The surface this binder covers on its target, a transposase, combines an exposed strand near the N-terminus, the end of a neighboring helix, and a stretch of loops and short helices farther along the chain. The binder, a 68-residue miniprotein, meets it mainly with a four-stranded sheet.

Target: MLVNWSAPQHVYIVCGKTDLRKGIDGLAMVIAENYGLELDNDSLFLFCGNRNDRFKGLYWDGEGFILLYKRFENSGLRWPRHREDAVALTKSQIKALLEGISPLPQKRIRPAIKGPGY

Starting binder: GKSVADIVAEVRKKYPGARLKVRSFRDADGNKVVRVRVFRNNKLIMNIAYFYDDDGDPFPIHFLEKRQ

Backbone model:
Amino acid sequence: MLVNWSAPQHVYIVCGKTDLRKGIDGLAMVIAENYGLELDNDSLFLFCGNRNDRFKGLYWDGEGFILLYKRFENSGLRWPRHREDAVALTKSQIKALLEGISPLPQKRIRPAIKGPGY
Amino acid sequence: GKSVADIVAEVRKKYPGARLKVRSFRDADGNKVVRVRVFRNNKLIMNIAYFYDDDGDPFPIHFLEKRQ
């Protein structure tokens, strides 16, 4: 499978519990009705339910939706329940979450390999 | 890397005229975080946490809380 992602321009973490049985239309409705947001292109919304070992992502690329569902087999997530808990996720947990959405192997972001002397 | 002043300038450009509350702190692993809360008419309209990547460049994560 060849989904070529750069990091999304707009990343939203939806605090609290969301019913992950919802599909694309259900989650889009949650965004519109519960948070009053219109979708900008290149927007990724992240949702967690009752179980902290999984999440869904709803991505809008301007033409269509991609629904992502990831289950961690040997780890879990600390998910913010309220905005006061927004710091419950650390930088490394956020990076791991975003790397888990990308289809490409992710390591440290490295500079372009091209140098002037090539 | 960008300073907190650079982050504030970027947010003011995106939300002209908005009042900002800015706080710097460290997460549980000791990483620097800059939180910017954006207000219009004394109402919070956006909550943004900036984390720093390995090159020292800030990247924003927006946090949404359910409306009542």
């Amino acid at each position: 499978m060849l989904v070529n992602w750069s990091a999304p321009q707009h990343v939203y973490i939806v605090c609290g519990k969301t019913d992950l049985r919802k599909g694309i239309d259900g989650l889009a409705m949650v965004i519109a009705e519960n948070y009053g947001l219109e979708l900008d292109n290149d927007s990724l919304f992240l949702f967690c339910g009752n179980r902290n070992d999984r999440f869904k992502g709803l991505y809008w690329d301007g033409e269509g939706f991609i629904l992502l569902y990831k289950r961690f087999e040997n780890s879990g997530l600390r998910w913010p329940r309220h905005r006061e808990d927004a710091v419950a996720l650390t930088k490394s947990q956020i990076k791991a979450l975003l790397e888990g959405i990308s289809p490409l192997p992710q390591k440290r972001i490295r500079p372009a390999i091209k140098g002037p002397g090539y | 890397g960008k300073s907190v002043a650079d982050i504030v300038a970027e947010v003011r450009k995106k939300y002209p005229g908005a009042r900002l509350k800015v706080r710097s702190f460290r997460d549980a692993d000791g990483n620097k975080v800059v939180r910017v809360r954006v207000f219009r008419n004394n109402k919070l309209i956006m909550n943004i946490a900036y984390f720093y990547d390995d090159d020292g460049d800030p990247f924003p994560i927006h946090f949404l809380e359910k409306r009542q």

All structures and outcomes here are computed predictions, judged at the interface, and none is measured. Each variant is made from the best design so far, the incumbent, and compared with it. Swaps are always in the binder.

The first variant combines F59I, F63Y and E65K and ranks far worse. In the starting binder, F63 lies against the target's I13, C15, P80 and A86, E65 forms a salt bridge with its R83, and F59 grazes its I94. A hydroxyl in a nonpolar site or a lysine beside an arginine could each be costly, but the variant has no reliable pose to examine.

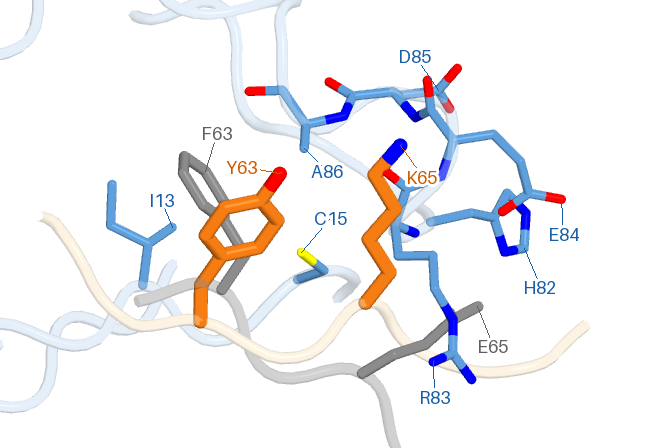
F63Y and E65K laid onto the starting pose near target I13, C15, H82, R83 and A86, with old side chains gray, new ones orange and target residues blue. Here and below, any dashes link polar atoms that lie close in one sampled model; the text counts only contacts that most of the models share.

H62Y is predicted to bind better. Position 62, on the binder's fourth strand, pairs through backbone hydrogen bonds with the target's V11 and I13. Tyrosine keeps this pairing and extends side-chain packing from the target's Y12 to H10 and V11 as well. The larger ring probably covers the strand more fully. This variant becomes the incumbent.

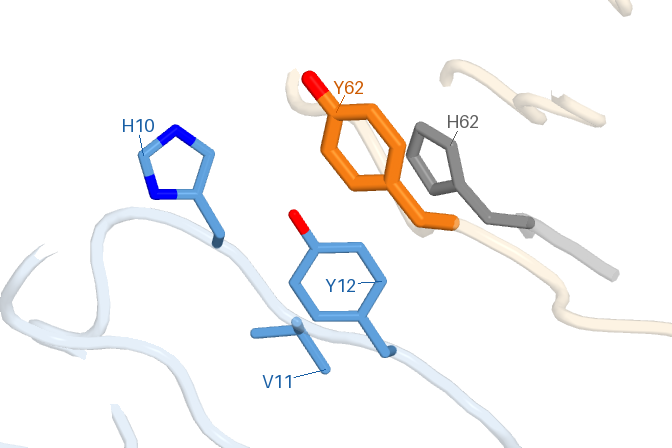
H62Y beside target H10, V11 and Y12.

D29L, in a binder loop, is expected to hurt. The aspartate hydrogen-bonds to the target's T90 and S92, whereas leucine only rests against S92. The pose shifts, and the binder's D27 loses its hold on target T90 and K91. These two hydroxyl groups seem to suit a polar partner.

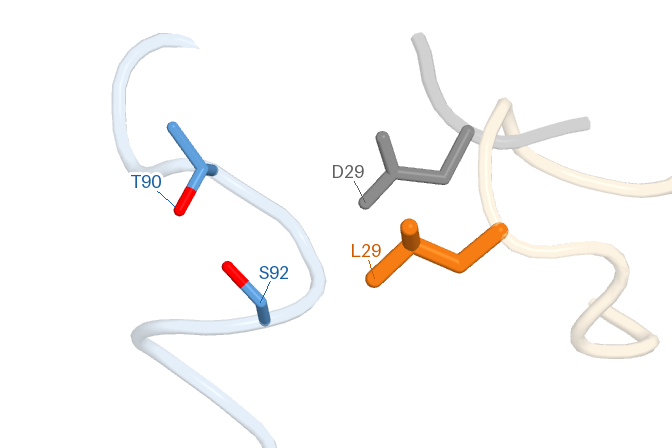
D29L beside target T90 and S92.

With N47G, on the third strand, the ranking is essentially unchanged. Both asparagine and glycine make only glancing contact with the target's R83, so there is apparently little to lose. The incumbent stays.

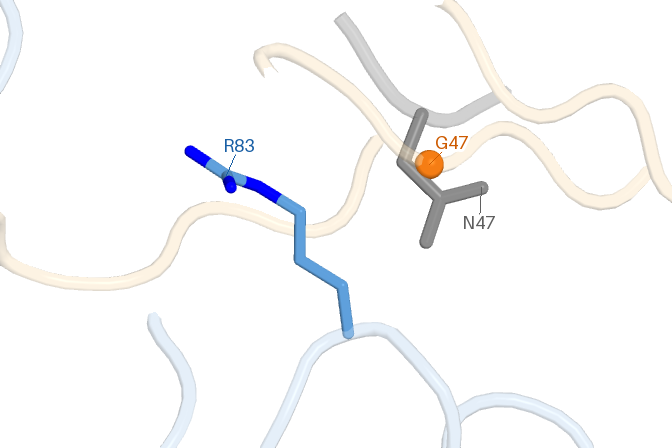
N47G near target R83.

R37Q also ranks about level and is not kept. Neither side chain at this second-strand position touches the target consistently, which may explain the indifference.

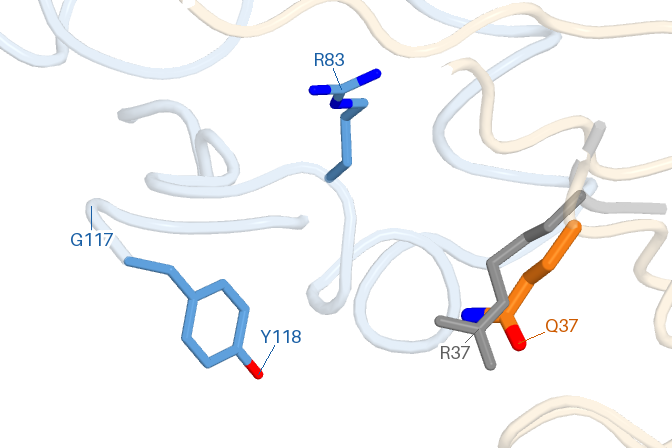
R37Q with target R83, G117 and Y118.

Together, N47S, F51E and E65D are predicted to bind far worse, and no dependable pose emerges. The binder's F51, on the third strand, normally sits against target K91 and I94, and glutamate would put a charge on that largely nonpolar contact. E65D also shortens the side chain that reaches the target's R83, so the cause remains open.

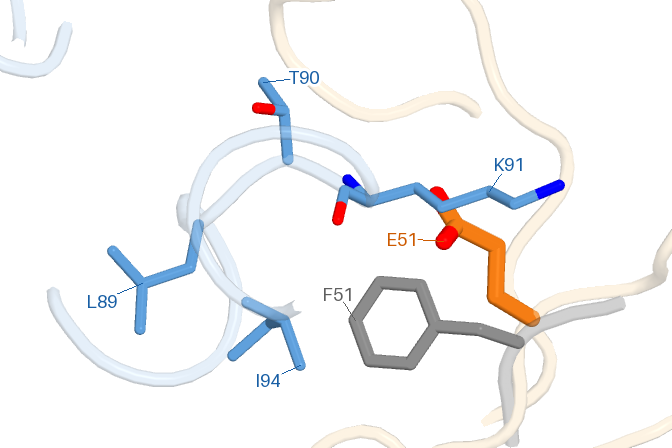
F51E laid onto the incumbent's pose near target L89, T90, K91 and I94.

The variant carrying D27S, R35K and M46Q ranks far worse. On the first strand, D27 packs against the target's T90 and hydrogen-bonds to the backbone of its K91. Serine hardly reaches K91, and the binder's D29 loses its bond to T90. The new K35 and Q46 only brush the target. A loosened grip around T90 is plausible, though no swap is tested alone.

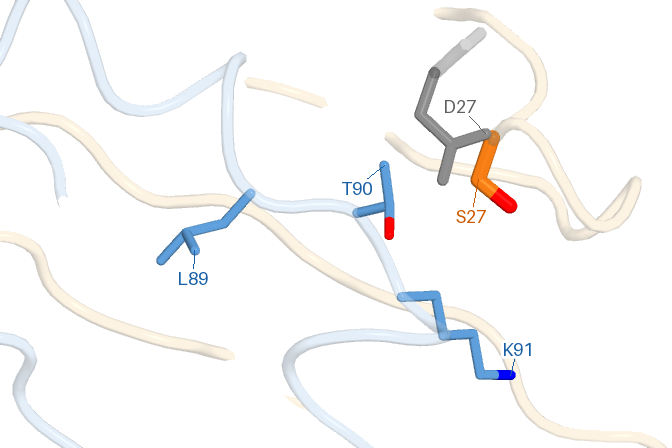
D27S beside target L89, T90 and K91.

Y62E is expected to hurt greatly. It replaces the ring covering the target's H10, V11 and Y12 with a flexible, charged side chain, and the binder no longer has a well-defined placement. Glutamate could in principle make the same backbone bonds, so the strand pairing probably needs support from side-chain packing.

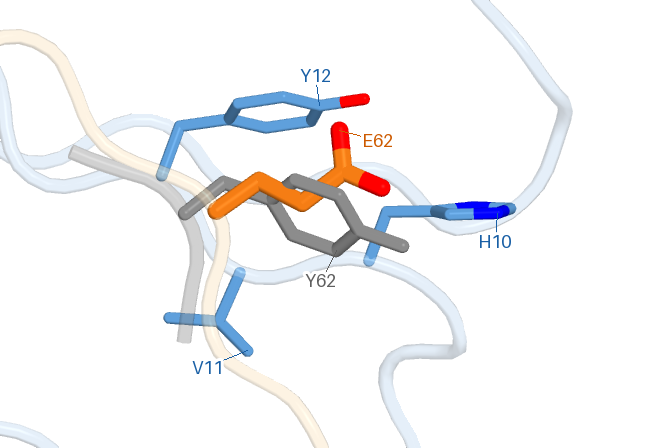
Y62E laid onto the incumbent's pose beside target H10, V11 and Y12.

A variant with R23M, D27E and R35S ranks worse. Binder positions 23 and 35 have no lasting target contact before or after. Glutamate at 27 keeps the charge but loses aspartate's contacts with target T90 and K91, while the pose moves and the binder's D29 leaves T90. Side-chain length may matter here.

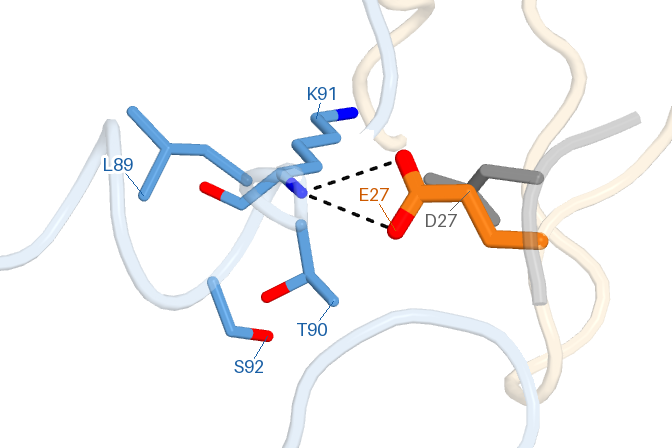
D27E near target L89, T90, K91 and S92.

The combination of A9R, K14R and E65Q is predicted to bind better. On the binder's helix, R9 stays clear of the target, but position 14 changes markedly. Lysine merely grazed the target's H10, whereas arginine packs against it, hydrogen-bonds to H10 and Y12, and forms a salt bridge with target D40. Its broad guanidinium group can serve several partners at once. The binder's Q65 gives up the salt bridge to target R83 but still packs there and bonds to its backbone. R14 is the likeliest contributor, although it is not isolated, and all three swaps are carried forward.

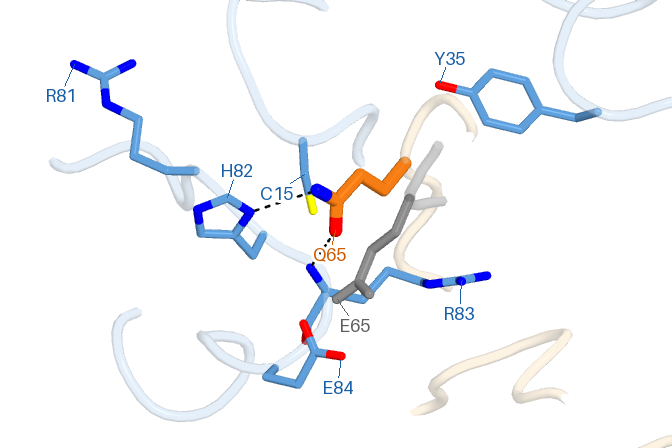
E65Q among target Y35, R81, H82, R83 and E84.

Adding N47L, L64P and K66P is expected to help. Proline at 64, on the fourth strand, gives up leucine's backbone bonds to target I13 and C15, yet still packs against Y12, Y35 and L37. In the following loop, P66 trades a backbone bond to the target's Y35 for packing against it. L47 loses a hydrogen bond to target R83 and touches it only lightly. Meanwhile, the binder's M46 reaches target Y12, and its R67 pairs with the backbone of target N34. The prolines may stiffen this segment in a shape that fits the aromatic patch. This trio joins the incumbent.

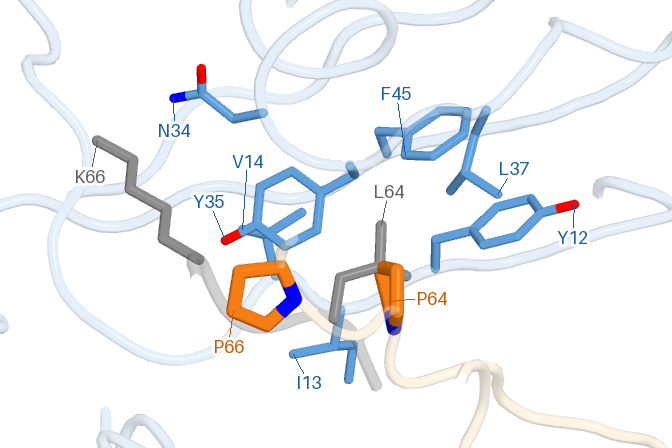
L64P and K66P near target Y12, I13, N34, Y35 and L37.

S24P makes no appreciable difference to the ranking and is set aside. This first-strand position has no regular target contact with either residue. The hydrogen bond from binder D29 to target T90 disappears, suggesting that this one bond is dispensable.

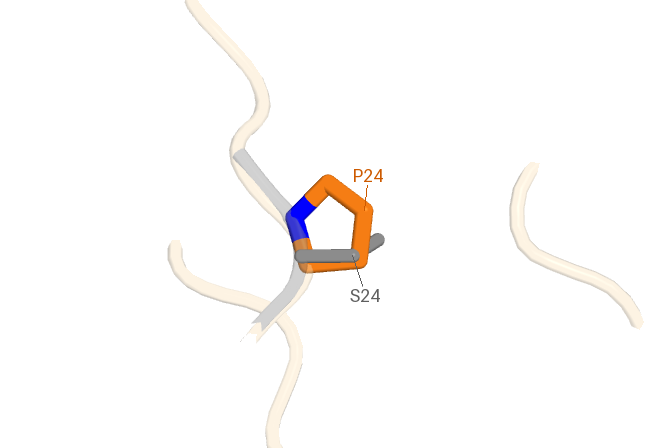
S24P, with no target residue close enough to be drawn.

R35Q, D54E and I61P together rank far worse, leaving the pose uncertain. In the incumbent, R35 rests on the target's V87, D54 skims its K91, and I61 packs against its V11, I13 and I94. Proline at 61 would shrink that hydrophobic contact and could distort the fourth strand just beside its pairing with the target. It is the leading suspect, though the other swaps may contribute.

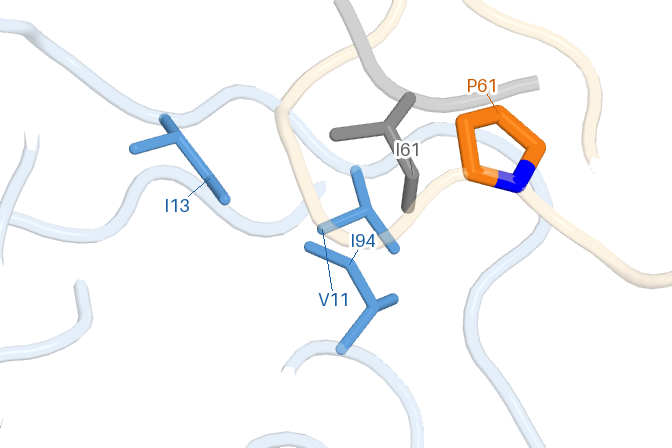
I61P laid onto the incumbent's pose near target V11, I13 and I94.

With E10R, L44E and A49L, the design is predicted to bind better. On the third strand, L44 packed against the target's R83, and glutamate now forms a salt bridge with it, even as the binder's R37 brings a like charge nearby. L49 makes slight new contact with target A86 and V87, while R10, on the helix, makes none that persists. Charge pairing is a reasonable explanation, but the credit belongs to the set, which becomes the incumbent.

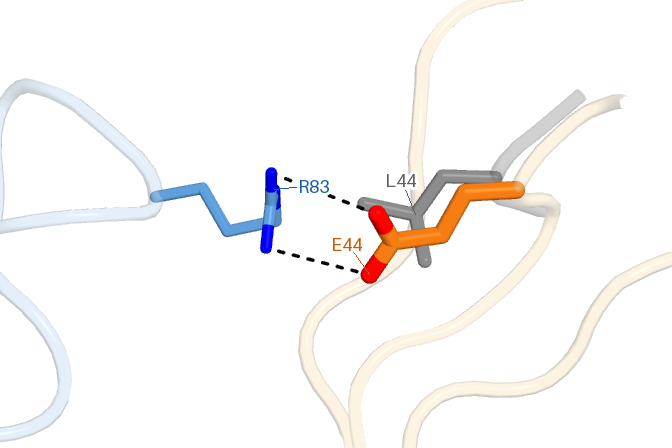
L44E beside target R83.

F51E on its own ranks far worse, with no trustworthy pose. The phenylalanine lies across the target's T90, K91 and I94, so this swap suffices to upset the predicted interface. Although K91 is positively charged, the site appears to need a ring against the lysine's hydrocarbon stem and I94 more than it needs an opposite charge.

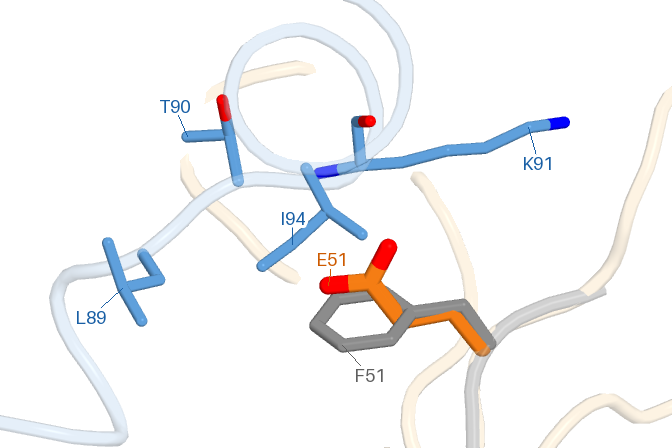
F51E laid onto the incumbent's pose beside target L89, T90, K91 and I94.

Combining F51Y, Y62I and Q65P is expected to hurt. Y51 keeps the packing on target K91 and I94 and adds a hydrogen bond to the backbone of L89, but loses packing on T90. I62 preserves the strand pairing while no longer packing on target V11. Position 65 remains marginal, and the binder's M46 leaves target Y12. Several small losses of packing may outweigh one new bond.

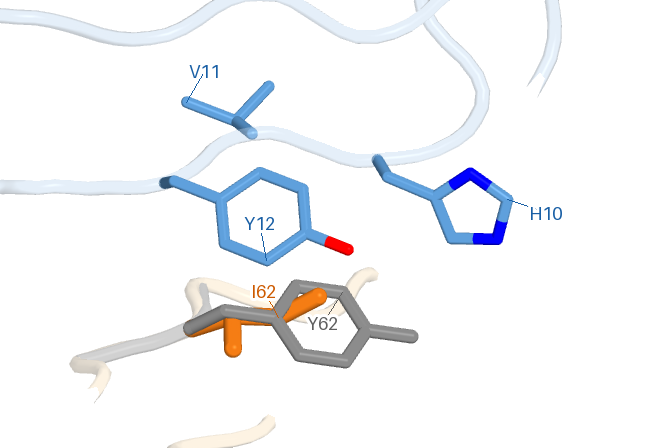
Y62I beside target H10, V11 and Y12.

K2M, F25Y and F59W leave predicted binding about where it was. M2 stays away from the target, Y25 bonds to the backbone of target V87, and W59 spreads over target K91, I94 and K95, where phenylalanine scarcely met I94. The binder's D53 gains salt bridges to both lysines as its D54 loses one. The contacts do not explain why these gains bring no advantage, and the incumbent remains.

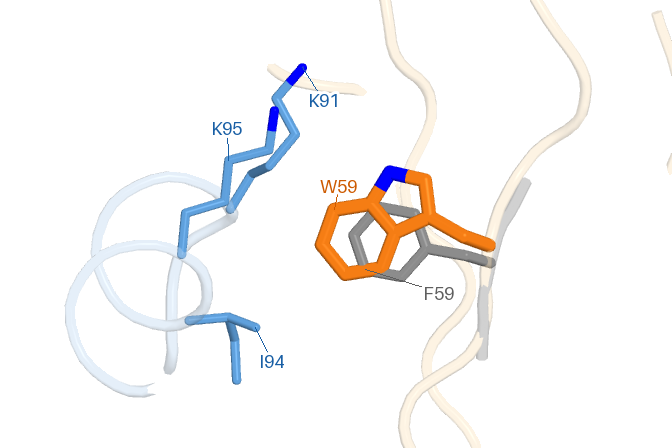
F59W beside target K91, I94 and K95.

The variant with D27E, D53E and P64K is predicted to bind far worse. This time E27 holds on to target T90 and K91, and E53 forms a salt bridge with K91, while the binder's D54 loses its own. K64 restores backbone bonds to target I13 and C15 but gives up packing on Y12 and L37, and the pose shifts. Since leucine and proline both covered that patch, lost nonpolar contact may be the cost, although the three swaps cannot be separated.

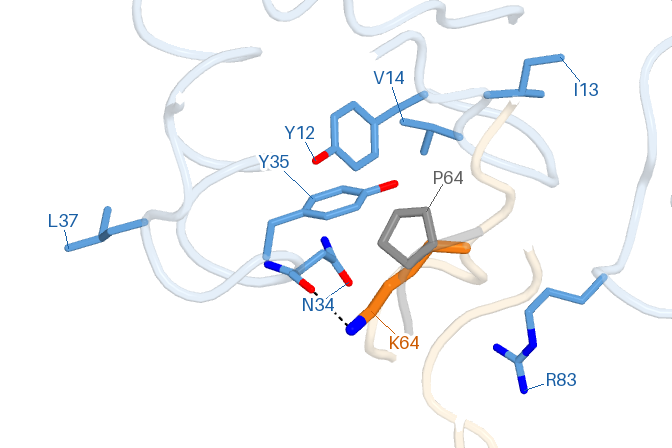
P64K near target Y12, I13, N34, Y35 and L37.

The best design overall is the one reached with E10R, L44E and A49L, which also carries A9R, K14R, N47L, H62Y, L64P, E65Q and K66P. It ranks far better than the start, and its interface is predicted with confidence.

Final binder: GKSVADIVRRVRKRYPGARLKVRSFRDADGNKVVRVRVFRNNKEIMLILYFYDDDGDPFPIYFPQPRQ

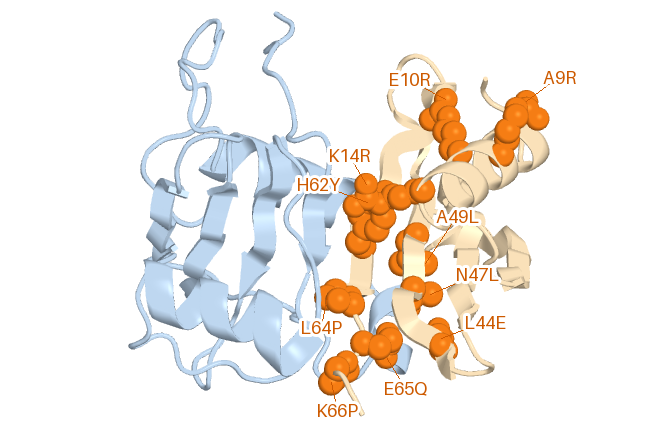
The final complex, with the target pale blue, the binder pale orange and side chains that differ from the start as orange spheres.

For this target, the predictions favor a binder strand that pairs with the backbone of target V11 and I13 and covers the surrounding surface with nonpolar side chains. In the binder, that means isoleucine at 61, tyrosine at 62 and phenylalanine at 63, followed by prolines at 64 and 66 against the target's Y35 patch. A second anchor is the binder's F51, lying on target T90, K91 and I94. The single swaps give the firmest evidence for aromatic rings at 51 and 62.

Around this core, the predictions favor aspartates at binder positions 27 and 29 near the target's T90. With less certainty, they also favor arginine at 14 facing target H10, Y12 and D40, and glutamate at 44 facing target R83. They argue against glutamate at binder positions 51 and 62 and leucine at 29 and, from combined swaps only, against proline at 61, lysine at 64 and a change of length at 27.